Designing a nanobody against a plant bL25 beta domain

An acidic protein surface poses a chemical problem: its carboxylates are well hydrated, and a binder that covers them must replace the water they lose. The site studied here, on a bL25 beta domain-containing large ribosomal subunit protein from Pentapetalae, mixed such groups with small hydrophobic side chains across strands and loops. All structures and outcomes below were computed, and none rests on a binding measurement.

Target sequence: MFLVPKIHRDDEGNILNLVFAWAEDGSELKVEVPIVYTGEDACPGVKKGGTLVKIRKSLKYMCPSEHIPQKIEVDVSNLDIEDRVSIHDPVVHPSLKLLSKNESIPICKVKATYIDIESTEDA

Starting nanobody sequence: EVQLVESGGGLVQPGGSLRLSCAASGVTSRYNEMGWFRQAPGKGREFVATHLSIGSRYRTNYADSVKGRFTISRDNAGNSVYLQMNSLRAEDTAVYYCLFRYVAVKVPGEKYEYWGQGTQVTVSS

In silico complex, binder last:
């Protein structure tokens, strides 16, 4: 039996299709893998008054059924002003294919700012 | 899969210098930490120095016992790390291991930390 721990959904239908019911060994599925951020309290850039901008909430991969990741943990505790995490930085099983696009848009970044409250740069 | 190739160890007199090299291949993320640990016979593995790469920025850390004598650096491509060891002492004698690990991003169940086979450094008259 096979469970899809990540929901590949486009606000309906796609995720609730037969694809998530189960998959035979060796089959491939489109999976939205959620991103979990940790270490914000220790982030040097935030301690200096910068803002952690969480841009992506998930990454999409084509995954073999036996290598579906449950999550991507992004530890921001070493990020300083101007640092960013790319969509290619997650180290996934070699059989996975990254489907998320636009490589210039990172997973997250730390902006130099005095206060970014008036901005809509919320993650 | 990351593979590490170490070089530069050897026999040197006290006060001498050596330069260790570690080349990484198969690297998929620029957000990684490389560095050196050492292990003398009968002792645990001891931190020496690290170089944390964060895209175009970096941070270095050193064990107190080597500060001022050892310098860690990377080549321009960032896939090789070097340890310049000056003013060597008998207590620096050890097998030096290269460390590579991905940082900032972890996927549970995947390998993110790699160790070299080690290179012997012997400081002796």
């Amino acid at each position: 039996m096979f469970l899809v721990p990540k929901i590949h959904r486009d606000d309906e239908g796609n995720i609730l299709n037969l694809v998530f019911a189960w998959a035979e060994d060796g089959s491939e599925l489109k999976v939205e893998v959620p991103i979990v951020y940790t270490g914000e309290d220790a982030c040097p850039g935030v301690k200096k008054g910068g803002t952690l901008v969480k841009i992506r909430k998930s990454l999409k991969y084509m995954c073999p059924s036996e290598h579906i990741p449950q999550k991507i943990e992004v530890d921001v505790s070493n990020l300083d002003i101007e640092d960013r995490v790319s969509i290619h930085d997650p180290v996934v099983h070699p059989s996975l294919k990254l489907l998320s696009k636009n490589e210039s848009i990172p997973i997250c970044k730390v902006k130099a700012t005095y206060i970014d409250i008036e901005s809509t740069e919320d993650a | 899969e990351v593979q590490l190739v170490e070089s530069g160890g050897g026999l040197v007199q006290p006060g001498g210098s050596l330069r260790l090299s570690c080349a990484a291949s198969g690297v998929t993320s620029r957000y990684n930490e490389m560095g050196w640990f050492r292990q003398a016979p009968g002792k645990g593995r001891e931190f020496v120095a690290t170089h944390l790469s964060i895209g175009s920025r970096y941070r270095t850390n050193y064990a107190d016992s080597v500060k001022g004598r050892f310098t860690i650096s990377r080549d321009n491509a960032g896939n090789s790390v070097y340890l310049q060891m000056n003013s060597l002492r008998a207590e620096d004698t050890a097998v030096y291991y290269c460390l590579f690990r991905y940082v900032a991003v972890k996927v549970p169940g995947e390998k993110y930390e790699y160790w070299g086979q080690g290179t012997q450094v012997t400081v002796s008259s």

Residues are numbered sequentially along each chain, without an antibody numbering scheme. At the start, the nanobody's CDR1 lay near target Asp89, its CDR2 near Asn78 and Asp83, and its CDR3 along the strand containing Glu73 and Asp75. Every replacement was in the nanobody, and each mutant was built on and compared with the best design so far.

The first mutant carried R57V and R59T in CDR2, where Arg57 had grazed target Asp80 and Asp83, and Arg59 had grazed Asn78. The pair was predicted to be strongly deleterious. No reliable binding pose emerged, perhaps because short, neutral side chains could not complement this acidic patch.

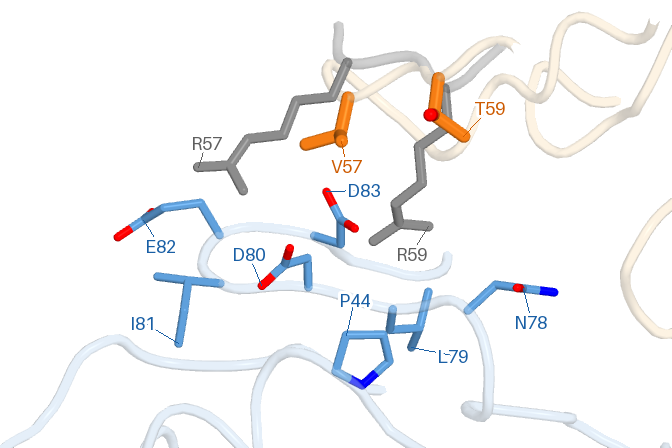
R57V and R59T laid onto the earlier pose near Asn78, Asp80 and Asp83, with old side chains gray, new ones orange and target residues blue. Dashes in these pictures mark polar contacts in a single prediction; the text follows the consensus of the predictions, so the two can differ.

T28R and S29G altered CDR1, where Thr28 had brushed target His88 and Val91, and Ser29 had rested on Asp89. Predicted to be beneficial, they were carried forward. Arg28 lay against target Val91 and Pro94 and hydrogen-bonded to the Val92 backbone. Gly29 made little contact, but neighboring Arg30 now reached Asp89. Arginine's length and glycine's flexibility may both have helped.

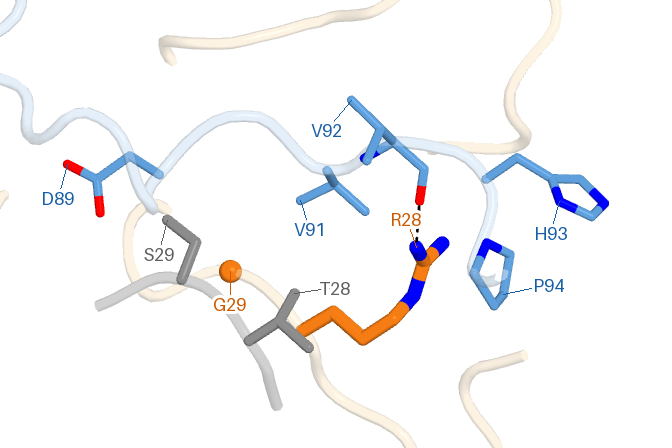
T28R and S29G beside target Asp89, Val91, Val92 and Pro94.

Next came Y31S and R59Y. Tyr31 had covered target Val85 and Asp89 and hydrogen-bonded to the Arg84 backbone, while Arg59 now had hydrogen bonds to the backbone and side chain of Asn78. The prediction was strongly deleterious. Ser31 and Tyr59 formed hydrogen bonds to Asp89 and Asp83 respectively, but nanobody Arg30 and Arg57 each lost contact with a partner. The new bonds apparently could not repay the lost packing and positive charge.

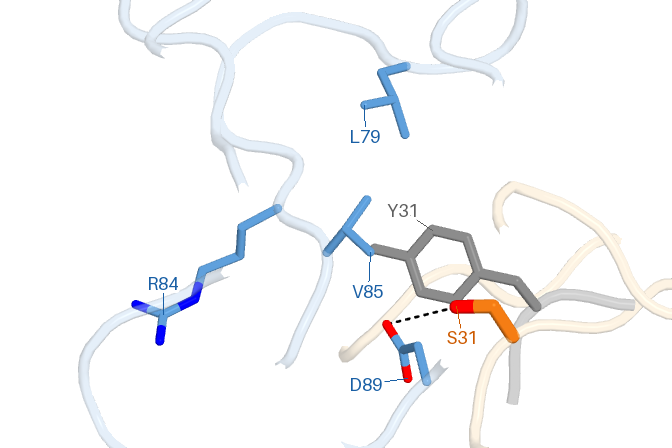
Y31S with target Arg84, Val85 and Asp89.

Y31P removed the same tyrosine, while Y102R replaced a CDR3 ring that had leaned on target Val91. This mutant was predicted to be deleterious. Arg102 still met Val91, but Pro31 hardly reached Asp89, and nanobody Arg28 and Arg30 lost contacts. Proline may have distorted CDR1.

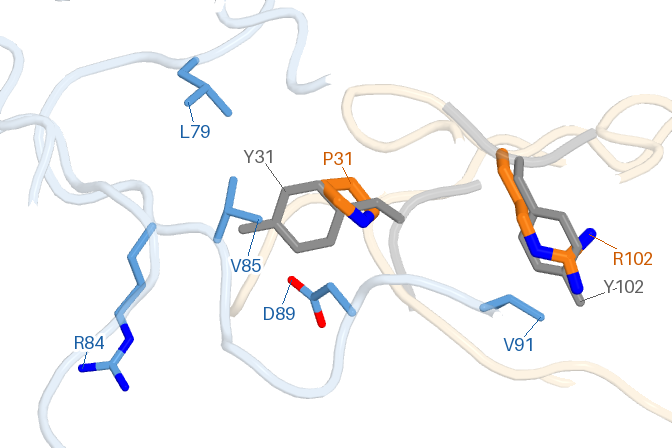
Y31P and Y102R near target Val85, Asp89 and Val91.

R59W replaced the arginine bonded to target Asn78, and E110Y a glutamate resting on His93. Together they were predicted to be strongly deleterious. Tyr110 spread over Val91, Val92 and His93, but Trp59 only skimmed Asn78, and nanobody Arg28 and Leu52 lost packing. Extra aromatic surface seemed a poor exchange for the arginine's hydrogen bonds.

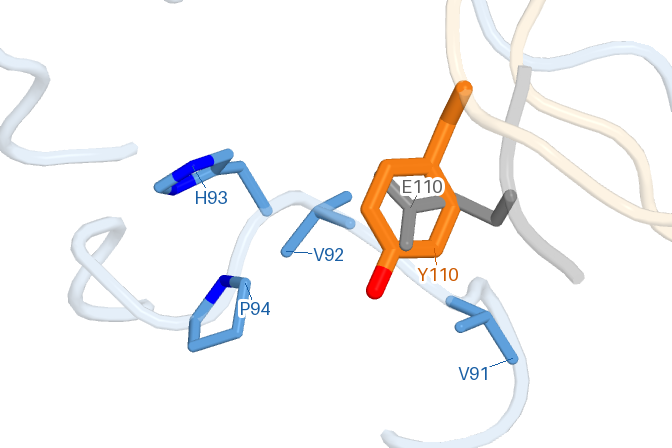
E110Y beside target Val91, Val92 and His93.

In the G29D and I54M mutant, the original glycine had lightly touched target Asp89 and Val91, and the isoleucine had sat against Asn78. A deleterious effect was predicted. Asp29 met Val91, Met54 stayed on Asn78, and nanobody Val105 gained Val74. These contacts did not explain the result, though a new carboxylate near Asp89 could have been repelled.

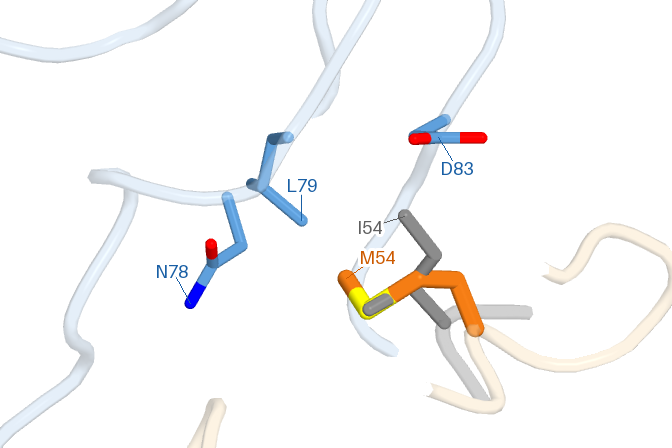
I54M near target Asn78, Leu79 and Asp83.

I54R and R57S moved a positive charge within CDR2. Ile54 had contacted target Asn78, while Arg57 had formed a salt bridge with Asp83 and a hydrogen bond to the Ile81 backbone. The move was predicted to be deleterious. Arg54 lay against Asn78 and bonded to its backbone, but Ser57 scarcely reached Asp83. This suggested that the placement of a charge mattered, beyond the loop's net charge.

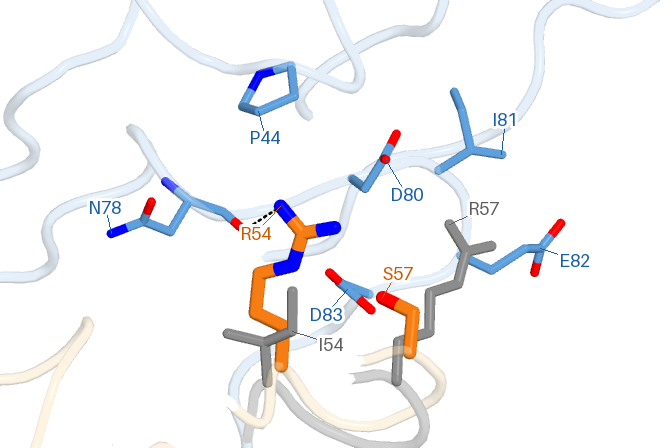
I54R and R57S with target Asn78, Ile81 and Asp83.

R28H and R59H replaced the arginines that had hydrogen-bonded to target Val92 and Asn78 respectively. These replacements were predicted to be deleterious. His28 made only glancing contact, His59 made none consistently, and nanobody Arg30, Tyr31 and Leu52 lost packing, although Val107 gained some on Ile72. Histidine, shorter and mostly uncharged, probably lacked the reach for either role.

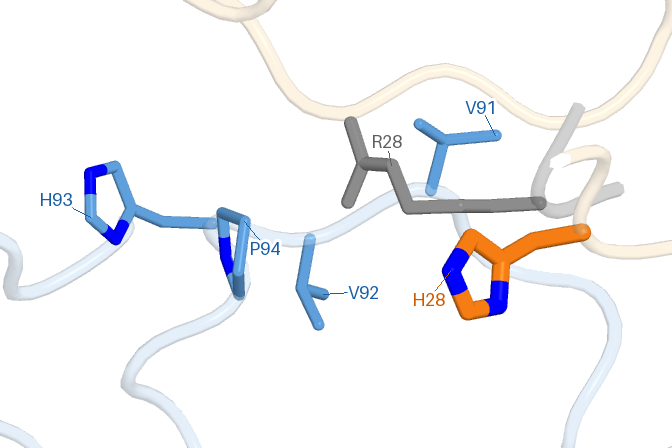
R28H near target Val91, Val92 and Pro94.

A104P and V107Y fell in CDR3. Ala104 had formed a backbone-to-backbone hydrogen bond with target Asp75, and Val107 had sat loosely among Pro69, Lys71, Ile72, Val91 and Val92. The predicted effect was strongly deleterious, and the complex could not be modelled with confidence. Proline lacks an amide hydrogen and may have disrupted the backbone pairing, while tyrosine may have been too large.

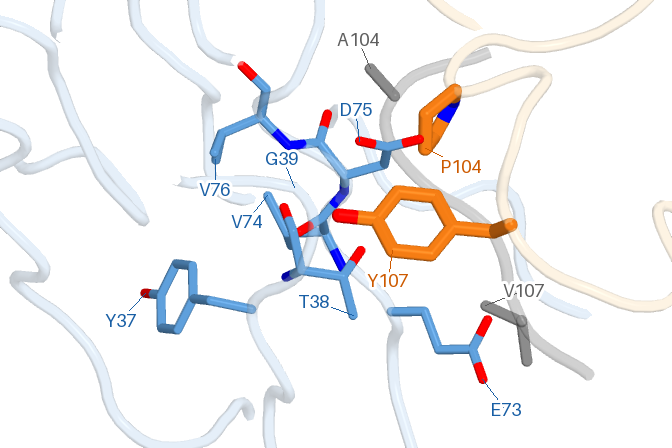
A104P and V107Y laid onto the earlier pose near target Glu73, Val74 and Asp75.

Nearby, K106P and P108A replaced a lysine whose backbone had paired with target Glu73 and a proline that had rested on Lys71 and Glu73. This pair, too, was predicted to be strongly deleterious. With no trustworthy pose to inspect, one could only infer that Pro106 spoiled the pairing or that Ala108 loosened the loop.

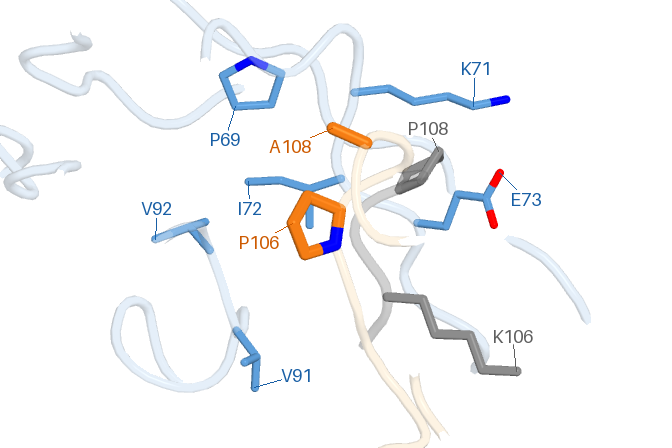
K106P and P108A laid onto the earlier pose beside target Lys71, Ile72 and Glu73.

Y31F removed the hydroxyl from the tyrosine bonded to target Arg84, and V107R replaced the loosely held valine near Ile72 and Val91. The mutant was predicted to be strongly deleterious. Its pose was unresolved. Both larger residues tried at 107 had now accompanied this result, hinting at limited room, although the missing hydroxyl could also have mattered.

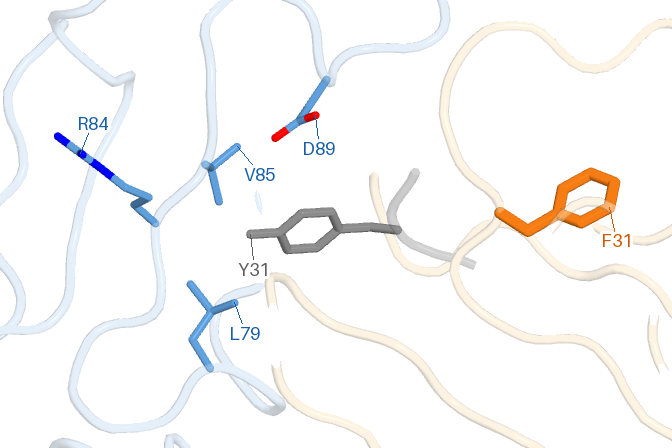
Y31F laid onto the earlier pose near target Arg84, Val85 and Asp89.

Y31H and I54V replaced the tyrosine over target Val85 and Asp89 and the isoleucine on Asn78. They were predicted to be beneficial, and this mutant became the best design so far. His31 both lay against Asp89 and hydrogen-bonded to it, whereas Val54 made only faint contacts and nanobody Val105 lost its packing on Asp89. Histidine plausibly suited the carboxylate by combining a ring with a hydrogen-bond donor.

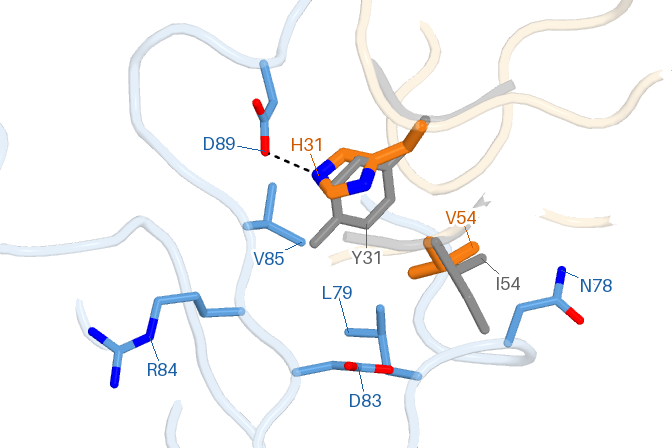
Y31H and I54V with target Asn78, Val85 and Asp89.

R30Y and G55K followed. Arg30 had by now formed a salt bridge with target Asp89, while Gly55 had no consistent partner. The outcome was predicted to be deleterious. Tyr30 merely brushed Asp89, and Lys55 found no partner either. Despite new contacts from nanobody His31, Val54 and Arg59, an unpaired lysine apparently did not make up for the salt bridge.

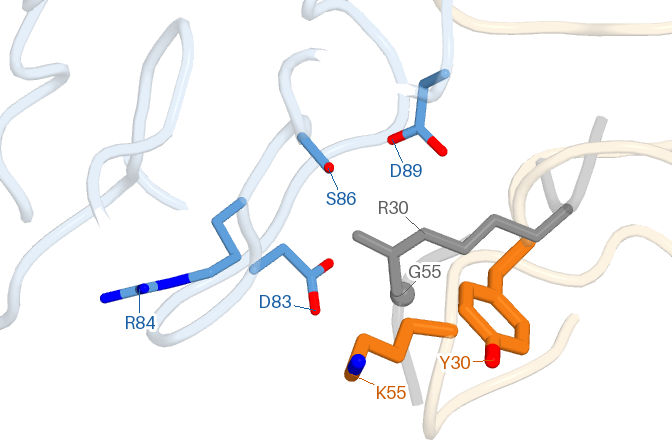
R30Y and G55K near target Asp83, Arg84 and Asp89.

G29A and R57F replaced the glycine just touching target Val91 and the arginine paired with Asp83. The prediction for this combination was deleterious. Ala29 added little, and Phe57 only grazed Asn78, Asp80 and Asp83. A likely cost was the salt bridge, which a nonpolar ring cannot form.

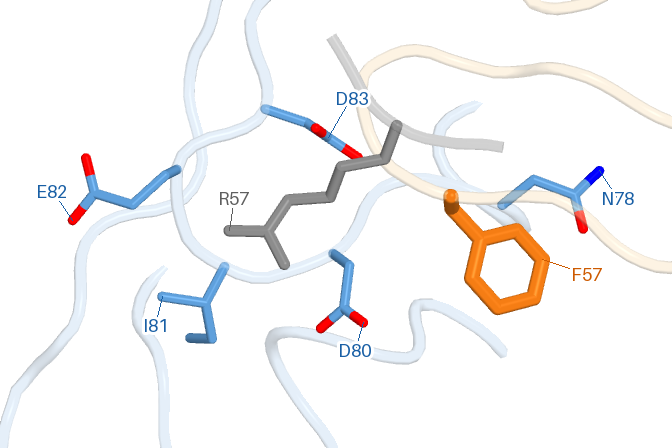
R57F beside target Asn78, Asp80 and Asp83.

H31Y restored tyrosine in place of the histidine bonded to target Asp89, and A104G trimmed the alanine paired with Asp75. The two were predicted to be strongly deleterious. Tyr31 contacted Leu79, Asp89 and the Arg84 backbone, and Gly104 kept the backbone bond, but nanobody Pro108 slipped off Glu73. Losing the hydrogen bond to Asp89 may have combined with a more flexible CDR3.

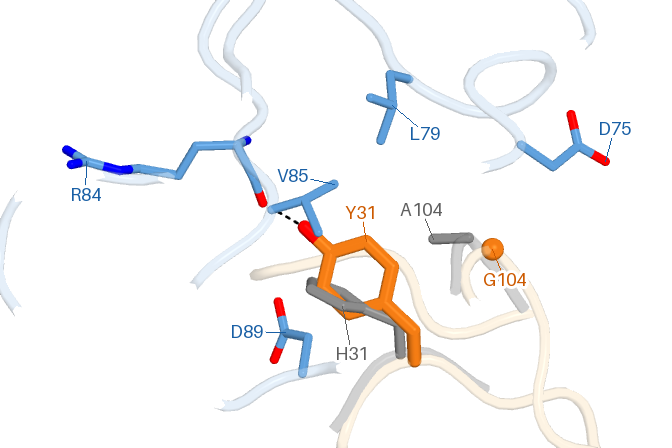
H31Y and A104G with target Asp75, Leu79, Arg84 and Asp89.

R28T reverted the arginine that had contacted target Val91 and the Val92 backbone, while V105I enlarged a valine resting on Pro90. This was predicted to be deleterious. Ile105 reached Val85, Asp89 and Pro90, but Thr28 kept only slight contact with Val91, and nanobody Pro108 left Glu73. The result fitted a preference for a long side chain at 28.

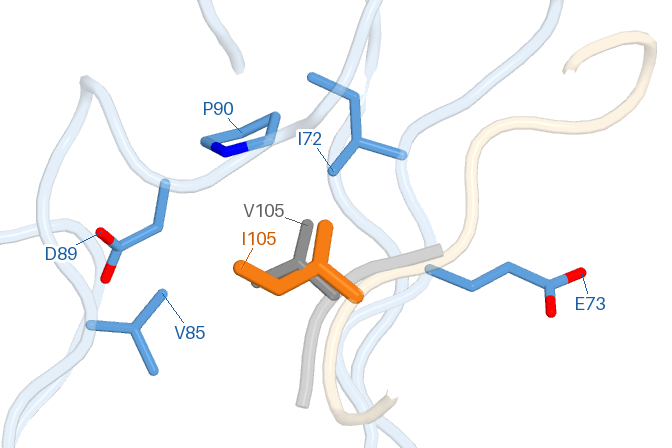
V105I near target Val85, Asp89 and Pro90.

V54I and K106V replaced a valine in loose contact with target Asn78, Leu79 and Asp83, and the lysine whose backbone paired with Glu73. The mutant was predicted to be beneficial and was kept. The pose shifted, with Ile54 settling against Leu79 and Asp83, and Val106 adding packing on Glu73 to the backbone bond. Nanobody Arg57 gained contact with Glu82, Arg59 a salt bridge with Asp83, and Arg101 a hydrogen bond to Asn78, although Arg28 lost its bond to Val92, and Arg30 and Leu52 lost packing. Valine's preference for extended strands may have steadied CDR3, but the two replacements were not tested separately.

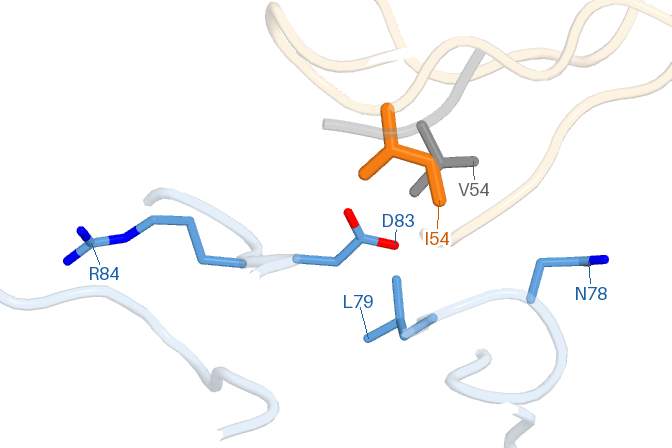
V54I with target Asn78, Leu79 and Asp83.

That mutant was the best overall, with a confidently modelled interface and a large predicted improvement over the start. It carried T28R, S29G, Y31H and K106V, position 54 having returned to isoleucine.

Final nanobody sequence: EVQLVESGGGLVQPGGSLRLSCAASGVRGRHNEMGWFRQAPGKGREFVATHLSIGSRYRTNYADSVKGRFTISRDNAGNSVYLQMNSLRAEDTAVYYCLFRYVAVVVPGEKYEYWGQGTQVTVSS

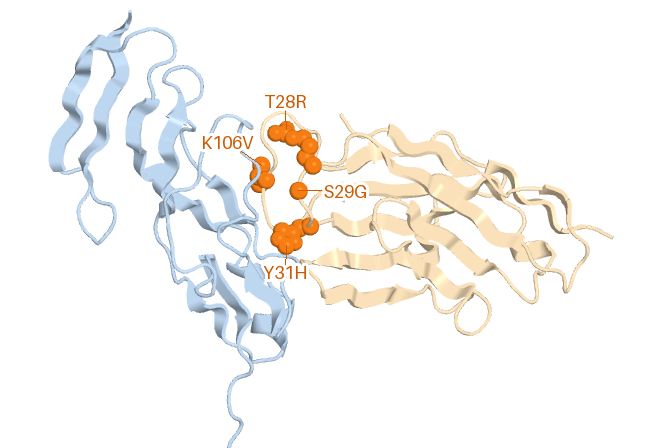
The final complex, with the target pale blue, the nanobody pale orange and side chains that differ from the start as orange spheres.

Because replacements came in pairs, preferences at single positions remain inferences. The predictions favored a binder that met the target's carboxylates with well-placed donors: Arg30 and His31 at Asp89, and Arg57 and Arg59 at Asp83, with Arg59 and Arg101 also bonding to Asn78. They favored a long Arg28 over target Val91, glycine at 29, and an aliphatic residue at 54 near Leu79. In CDR3, they favored compact, nonpolar side chains from 103 to 107, with the backbones of Ala104 and Val106 paired to target Asp75 and Glu73. They argued against proline at those pairing positions, glycine at 104, bulky residues at 107, and giving up the arginines at 28, 30, 57 or 59, even when the mutant gained contacts elsewhere.